The target is the ATP-binding protein of a bacterial ABC transporter, the subunit that powers transport across the membrane. The site lies mainly on strands and loops near its N-terminus, with a further loop and the C-terminal end alongside.

Target sequence: MSSIVFENVSRVFQRNGEDLLTLDGISLDIHDKEFVAVVGPSGCGKTTCLRMAAGLEFPSSGAVSVAGKEVKRPGPERAVVFQQFALFPWKTVWENIDFGLRSKGLAQGERRDIIEKYLRLMNLTGCETAYPHQLSGGMQQRVAIARAYALNPGVLLMDEPFGALDAQTRVVMQEELVRLARLSPRTVMFITHAVEESVYLADRVVIMTSRPGRVKEIIDIKPVREAHHWDQYNKIEDVMDLESFVHLRTHIWKSLREEHAGREH

The binder is a 119-residue nanobody, which starts as: QVQLQESGGGLVQAGGSLRLSCAASGIISDALFMAWYRQTPGKQRERIAIIFRNGATNYVDSVKGRFTISRDDAKNTMYLQMNSLIPEDTAVYYCNLNLRINDEQQKFWGRGTQVTVSS

Structure prediction before any mutation:
């Protein structure tokens, strides 16, 4: 049931008294417990699609539904992870994760079990009493992801969650997220500009056109991952060396390059 | 260059109806969207109705249920059917067409047609 459905979504944005079409008839269905990455040129409307699923923006025409209900406002069924971590700076790691669980009325023992689970899964054991300013950017993002997963939402929406991290930290976070996604499957919409990231993490990759954004192509990753046993490897660089991975990465990269062909930098 | 010509405006009594037409010199089937705007003196132009390439429409609340935008691609013409008119609908009505040309969205405007609703 926990799916995200875009039904012929178009979006017009008004700037300086002029209307600009940003999305042109987006139809997309993200299935229950499916991890979908969305890639596309800057300004193509990837973030707009995510914000619509979150209830933070709304279509000019068409509809966005989550779990079979049209999205008309933000709601607890959907958790959002932004590039900037949005942790409460006056709360500890534990308290940041516990905040939403208290709001759901869960008993203290149940909250403890949930928080300890996700601290362990995100390699945050021992950091429970630290405040955000005491953490590296990568650790802060682990806390943000742990918080989102701990709420057990029907849908997770991630907007370039690793975009502000250095290259080595990003690799570690990608490896950790893929492991978490396997151990605790969720319906995920994941926005990224990084092609390797999309292929590594997702079950499907959605390629969007340049503005006005349309769905250009949807690439099935999961059958390839399973057939070629990508899960046998702990490190992303070992997966990235596989012919099956390289083929998909190159296909997506070429498709995106076509969308940049008429644009100036 | 696409040119747009509005017609069908005029004076009408409250409760009456008018049908505005917007004839285009180019092919409207290639338009990303088309829209009707209106402007009253001293105010900014307001988009009141929009029709997308796939035929979907949207309206501002003040006209929803009373106005209907449509298009006839074979005639390169867009329409605005205005029913149950009220004096507050008095304005200059402009049609607008948006095309993708050379990977940029280009906008074309008509000259406007006056609609006046008397009480």
């Amino acid at each position: 049931m926990s799916s995200i459905v875009f039904e012929n979504v178009s979006r017009v944005f008004q700037r300086n008294g002029e209307d600009l079409l940003t999305l042109d008839g987006i139809s997309l269905d993200i299935h229950d417990k499916e991890f979908v990455a969305v890639v596309g040129p800057s300004g193509c409307g990837k973030t707009t699609c995510l914000r619509m699923a979150a209830g933070l923006e709304f279509p000019s025409s068409g509809a966005v539904s989550v779990a079979g209900k049209e999205v008309k406002r933000p709601g607890p069924e959907r958790a959002v992870v932004f590039q900037q971590f949005a942790l409460f700076p006056w709360k500890t790691v534990w308290e940041n994760i516990d905040f939403g669980l208290r709001s759901k009325g869960l008993a203290q023992g149940e909250r403890r079990d949930i928080i300890e689970k996700y601290l362990r899964l995100m390699n945050l054991t021992g950091c429970e009493t630290a405040y955000p300013h005491q953490l590296s950017g990568g650790m802060q993002q682990r806390v943000a992801i742990a918080r989102a997963y701990a709420l057990n939402p029907g849908v997770l929406l991630m907007d370039e969650p690793f975009g502000a991290l250095d290259a080595q930290t990003r690799v570690v976070m990608q490896e950790e997220l893929v492991r978490l996604a396997r151990l605790s499957p969720r319906t995920v919409m994941f926005i990224t500009h990084a092609v390797e990231e999309s292929v590594y993490l997702a079950d499907r990759v959605v390629i969007m056109t340049s503005r006005p954004g349309r769905v250009k192509e949807i690439i099935d990753i999961k059958p390839v991952r399973e057939a070629h046993h990508w899960d046998q490897y702990n490190k992303i660089e070992d997966v990235m060396d596989l012919e099956s991975f390289v083929h998909l990465r190159t296909h997506i990269w070429k498709s995106l390059r076509e969308e940049h062909a008429g644009r100036e930098h | 260059q696409v040119q747009l010509q509005e017609s069908g405006g005029g004076l009408v009594q409250a409760g009456g109806s008018l049908r505005l037409s917007c004839a285009a010199s180019g092919i409207i089937s290639d338009a990303l969207f088309m829209a009707w705007y209106r402007q009253t003196p001293g105010k900014q132009r307001e988009r009141i109705a929009i029709i997308f390439r796939n035929g979907a429409t949207n309206y501002v609340d003040s006209v929803k249920g009373r106005f209907t935008i449509s298009r006839d691609d074979a005639k390169n013409t867009m329409y605005l059917q205005m029913n149950s008119l009220i004096p507050e609908d008095t304005a200059v009505y402009y049609c607008n067409l948006n095309l993708r040309i050379n990977d940029e969205q280009q906008k074309f405007w008509g000259r406007g047609t006056q609609v006046t609703v008397s009480s």

Residues are numbered sequentially along each chain, not by an antibody scheme. Every structure here, and every gain, loss or tie, is computed rather than measured. Each round mutates the best design so far, called the template.

Round 1 makes p.Ala56Arg in CDR2, and predicted affinity is lowered relative to the template. Alanine only grazes target Ser61, while the long arginine reaches target Asn8. Elsewhere, binder Gln105 gains a hydrogen bond to the backbone of target Asp19 but stops packing against target Leu21, and binder Lys107 loses its packing against Asp19. Those losses may outweigh the new contacts.

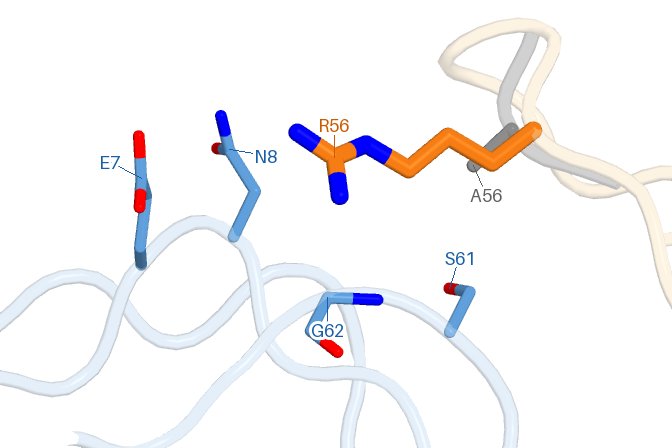
A close-up of p.Ala56Arg, with the old side chain gray, the new one orange and target residues, including Asn8 and Ser61, blue. Throughout, dashed lines are the polar contacts of just the one model drawn; the description keeps to bonds found in a majority of the models.

With the template as the baseline, round 2's p.Phe52Met + p.Ala56His + p.Gln105Lys sharply lowers predicted affinity. In the template, Phe52 rests against target Ser10, Val12, Leu21, Ser60 and Ser61, while Gln105 lies against target Leu20 and Leu21 and hydrogen-bonds to the latter's backbone. The variant cannot be placed reliably on the target, and no single mutation can take the blame.

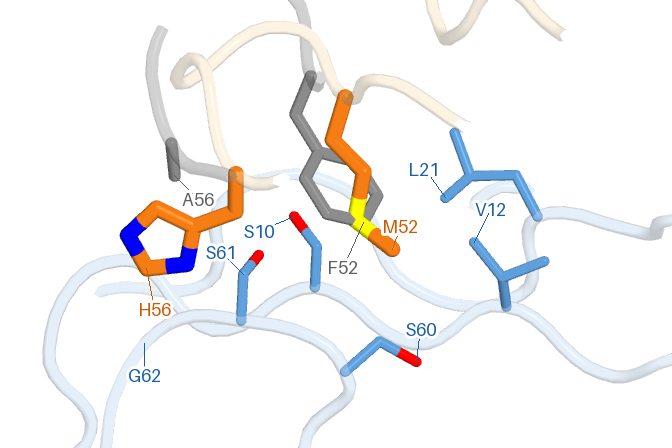
The mutations p.Phe52Met + p.Ala56His beside target Ser10, Val12, Leu21, Ser60 and Ser61.

In round 3, modelled binding after p.Ala56Val is much weaker. Alanine's light touch on target Ser61 gives way to a complex with no dependable geometry. Valine branches close to the backbone, which this part of CDR2 may tolerate poorly. Size alone cannot be the reason, since the larger arginine costs less.

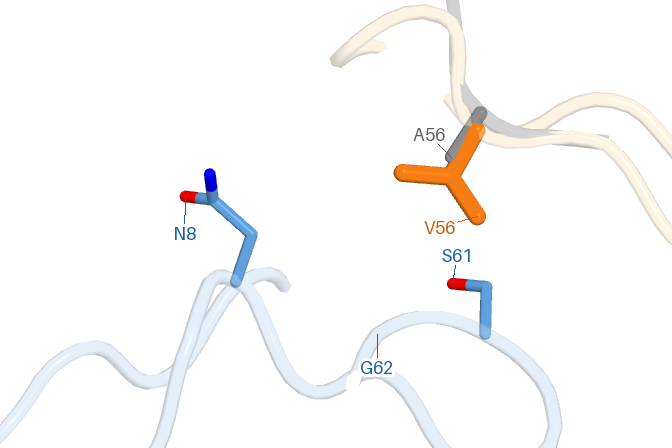
The p.Ala56Val variant laid onto the template's pose, near target Asn8, Ser61 and Gly62.

For round 4, consider p.Leu32Thr in CDR1. Predicted affinity falls far below the template's. The binder's leucine sits against target Leu21, pairing two hydrophobic side chains. Threonine is shorter and more polar and probably cannot maintain that contact, though the variant's position is too uncertain to confirm this.

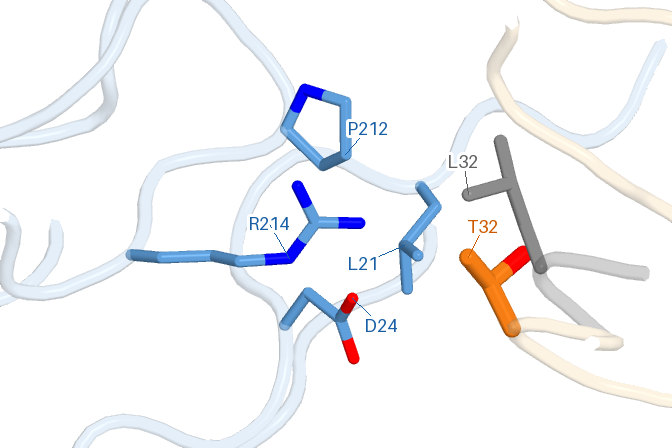
The mutation p.Leu32Thr with target Leu21, Asp24, Pro212 and Arg214.

Against the same baseline, round 5's p.Leu32Thr + p.Arg100Ile + p.Gln105Glu greatly lowers computed affinity. The template's Arg100, in CDR3, hydrogen-bonds to target Ser210 and leans on Pro212, while the other mutated positions both meet target Leu21. No trustworthy arrangement emerges for the variant. Because p.Leu32Thr is so damaging alone, this says little about its companions.

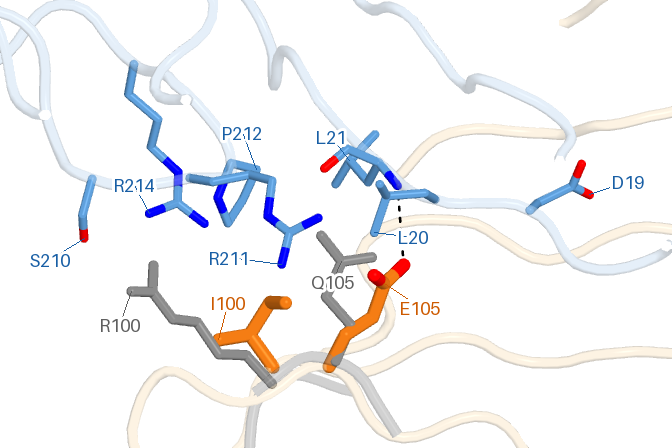
The mutations p.Arg100Ile + p.Gln105Glu with target Asp19, Leu20, Leu21, Ser210 and Pro212.

Binding after round 6's p.Phe52Leu is predicted to be much weaker. Leucine is still hydrophobic, but it lacks the broad, flat ring that covers target Val12, Leu21 and the nearby serines, and the binder no longer settles into a clear position. This patch seems to need shape and surface area as well as hydrophobicity.

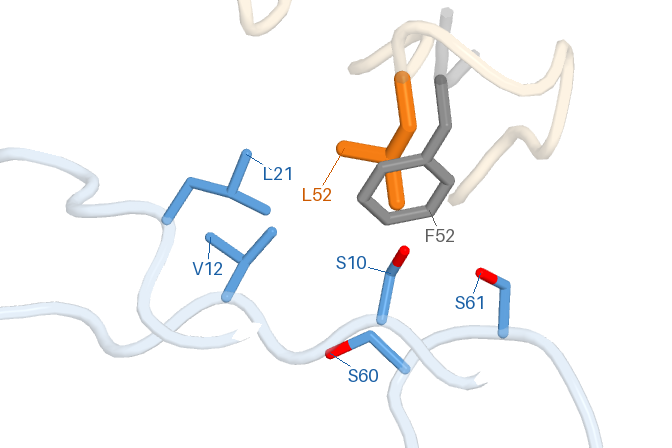
The mutation p.Phe52Leu among target Ser10, Val12, Leu21, Ser60 and Ser61.

Round 7 brings p.Phe52Leu + p.Asn58Leu + p.Arg100Tyr, and expected affinity is lowered relative to the template. Along with the Phe52 ring, the binder gives up Asn58, which hydrogen-bonds to the backbone of target Ser60, and Arg100, which bonds to target Ser210. The drop is smaller than for p.Phe52Leu alone, but without a reliable structure the contacts cannot say why.

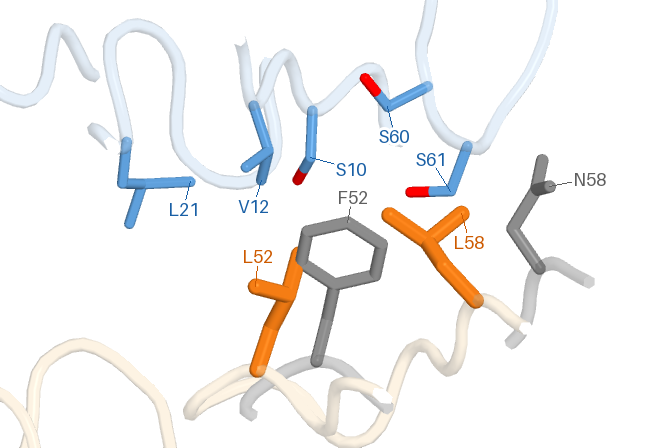
The mutations p.Phe52Leu + p.Asn58Leu near target Val12, Leu21, Ser60 and Ser61.

In round 8, p.Lys107Ser in CDR3 raises predicted affinity above the template's. Lysine lies along target Glu18 and Asp19 and hydrogen-bonds to the Asp19 backbone. Serine instead bonds to Glu18, and binder Arg47 stops packing against Asp19. Lysine looks like a natural partner for these acids, but it forms no salt bridge here, so a short side chain with less flexibility to lose may serve better. This variant becomes the template.

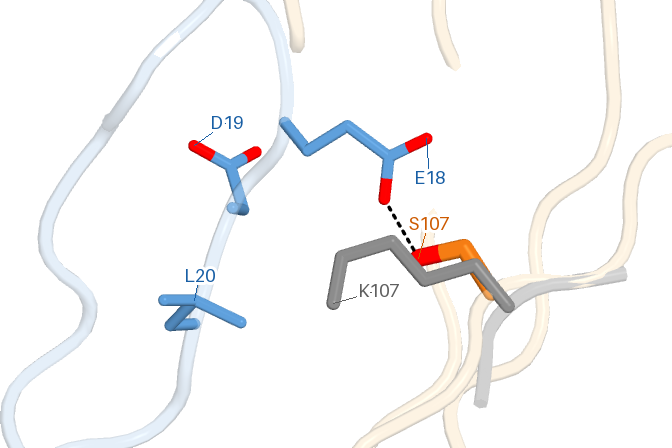
The mutation p.Lys107Ser beside target Glu18, Asp19 and Leu20.

Modelled binding after round 9's p.Ala56Gly is stronger. Glycine, like alanine, only brushes target Ser61. The gains appear elsewhere: binder Phe33 and Ile50 pick up packing against target Val12, and binder Arg47 regains its packing against target Asp19. Glycine's backbone freedom may let CDR2 and its neighbours seat more snugly, which would also fit the results for arginine and valine. The mutation is carried forward.

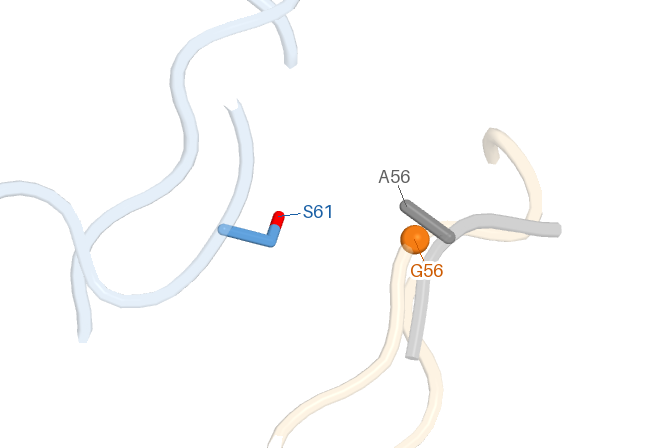
The mutation p.Ala56Gly next to target Ser61.

Consider p.Asp103Gly in round 10. Relative to the template, predicted affinity is essentially neither raised nor lowered. This CDR3 aspartate rests against target Gly262 and Arg263 and hydrogen-bonds to the Arg263 backbone, whereas glycine hardly reaches either. The aspartate's contacts near the target's C-terminus apparently add little on balance. The template is unchanged.

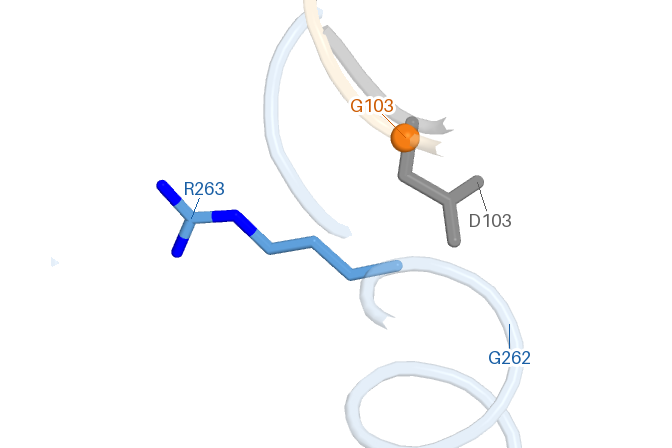
The mutation p.Asp103Gly with target Gly262 and Arg263.

With the template as the baseline, round 11's p.Phe33Leu + p.Ile50Phe + p.Phe52Leu steeply lowers computed affinity. Binder Leu33 keeps target Val12 and Asp19 but loses Leu21. The new Phe50 reaches target Ser60 as well as Val12, yet Leu52 only skims the patch that the ring covered. The binder shifts, and its Leu32 also leaves target Leu21. Uncovering that leucine is a plausible cause, and a ring at position 50 does not rescue the combination.

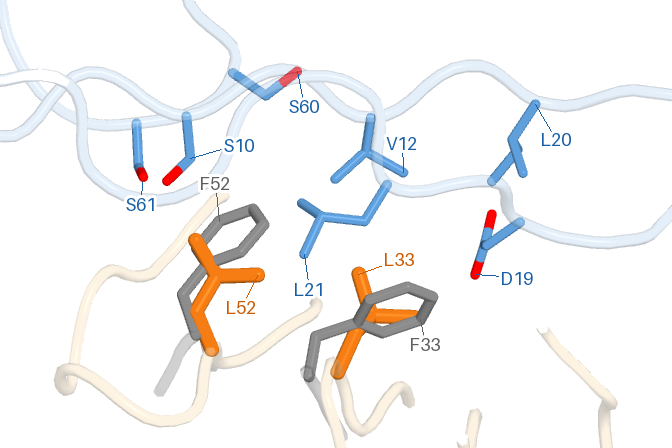
The mutations p.Phe33Leu + p.Phe52Leu with target Val12, Asp19, Leu21 and Ser60.

In round 12, binding after p.Met34Leu is expected to be about the same. Although this CDR1 position neighbours binder Phe33, neither methionine nor leucine makes lasting contact with the target. A conservative swap there probably leaves the binding surface as it is. The mutation is not kept.

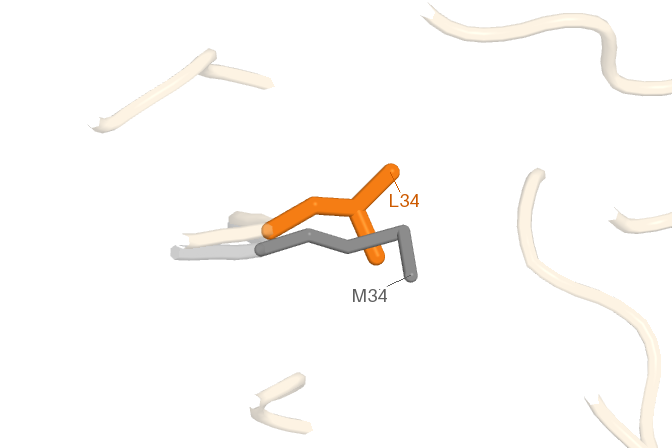
The mutation p.Met34Leu, with no target residue close enough to draw.

Round 13 introduces p.Leu99Arg + p.Arg100Leu + p.Asp103Gly in CDR3. Relative to the template, predicted affinity is raised. Binder position 99 has no persistent target contact before or after. Leu100 keeps the packing against target Pro212 and gives up arginine's hydrogen bonds to target Ser210 and the Arg211 backbone, but it also removes a positive charge close to target Arg214. The backbone of binder Gly103 bonds to target Arg263, and binder Gln105 trades packing against target Leu21 for a hydrogen bond to the Asp19 backbone.

Relief of charge repulsion is an attractive explanation, especially as p.Asp103Gly alone is neutral, but neither of the other mutations is tested singly. All three enter the template.

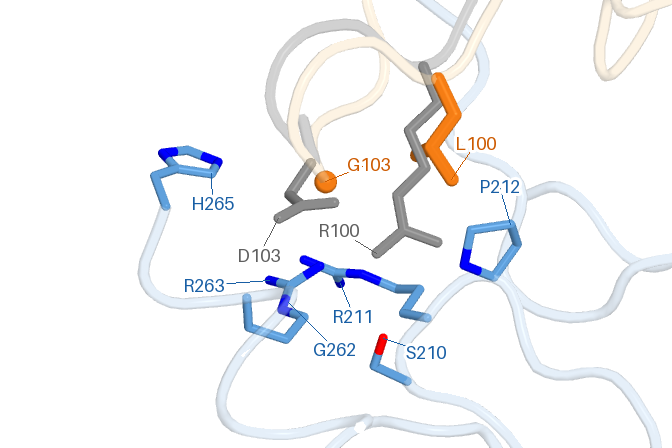
The mutations p.Arg100Leu + p.Asp103Gly near target Ser210, Pro212, Arg263 and His265.

Against this new baseline, round 14's p.Phe52Ser sharply lowers predicted affinity. A small polar side chain replaces the ring spanning target Val12, Leu21 and the adjacent serines, and the binder's placement becomes uncertain. As with leucine, the likely problem is too little coverage of that patch.

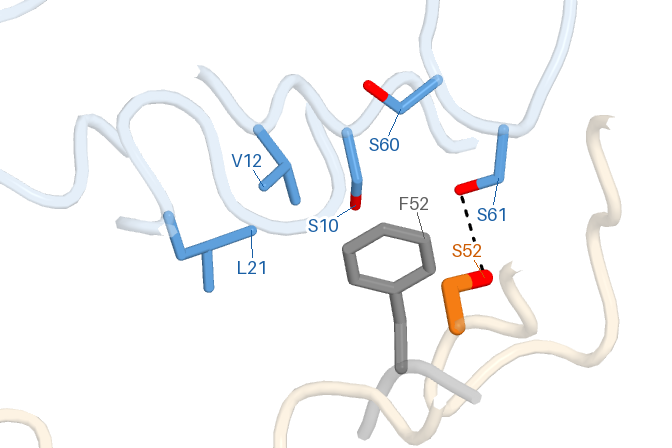
The mutation p.Phe52Ser among target Ser10, Val12, Leu21, Ser60 and Ser61.

Modelled binding after round 15's p.Phe33Tyr + p.Arg53Ser + p.Leu100Ile is much weaker. In the template, Phe33 sits against target Val12, Asp19 and Leu21, Arg53 forms a salt bridge with target Asp24, and Leu100 meets target Pro212. An added hydroxyl, a lost charge or altered branching could each do harm, and there is no convincing structure to separate them. The template stands.

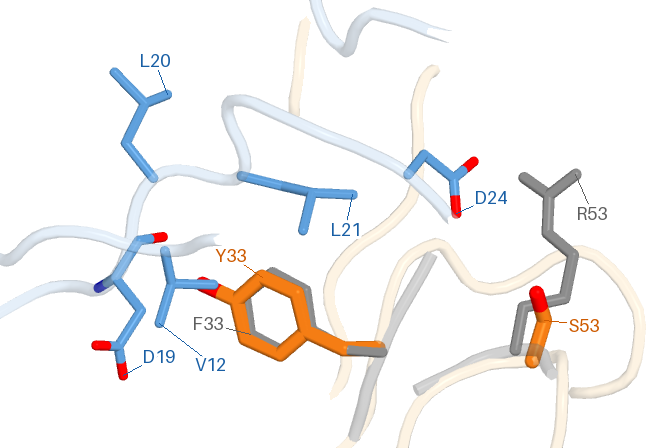
The mutations p.Phe33Tyr + p.Arg53Ser laid onto the template's pose, with target Val12, Asp19, Leu21 and Asp24.

The best design overall comes from round 13 and carries p.Ala56Gly + p.Leu99Arg + p.Arg100Leu + p.Asp103Gly + p.Lys107Ser. It is predicted to bind far better than the starting nanobody, and its interface is modelled with confidence.

Final sequence: QVQLQESGGGLVQAGGSLRLSCAASGIISDALFMAWYRQTPGKQRERIAIIFRNGGTNYVDSVKGRFTISRDDAKNTMYLQMNSLIPEDTAVYYCNLNRLINGEQQSFWGRGTQVTVSS

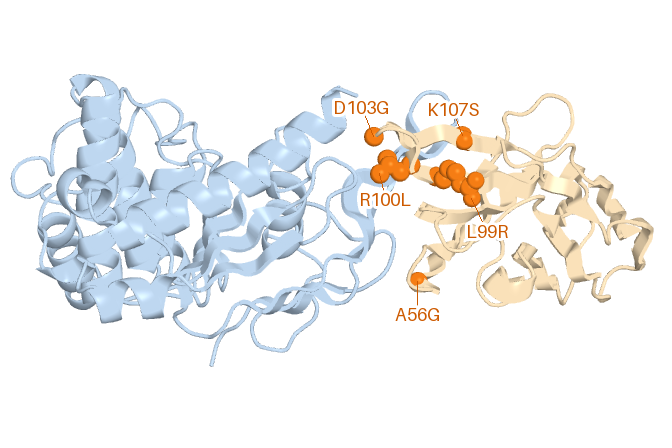
The whole final complex, with the target pale blue, the binder pale orange and side chains that differ from the start as orange spheres.

Above all, the predictions favor a hydrophobic cover over target Val12 and Leu21, built from binder Leu32, Phe33, Ile50 and Phe52. Single mutations give the clearest support to the ring at 52 and the leucine at 32. Polar contacts surround this core, though none of the following is tested alone: framework Tyr37 and Arg47 hold target Asp19, binder Arg53 pairs with target Asp24, and binder Asn58 and Gln105 hydrogen-bond to the target's backbone.

Around the edges, the predictions favor glycine at binder position 56, serine at 107 beside target Glu18 and, as part of a combination, an uncharged leucine at 100 against target Pro212. Leucine at 34 and glycine at 103 are tolerated. The predictions argue against replacing the Phe52 ring with a smaller side chain, putting a short polar residue at 32, or placing anything larger than alanine at 56.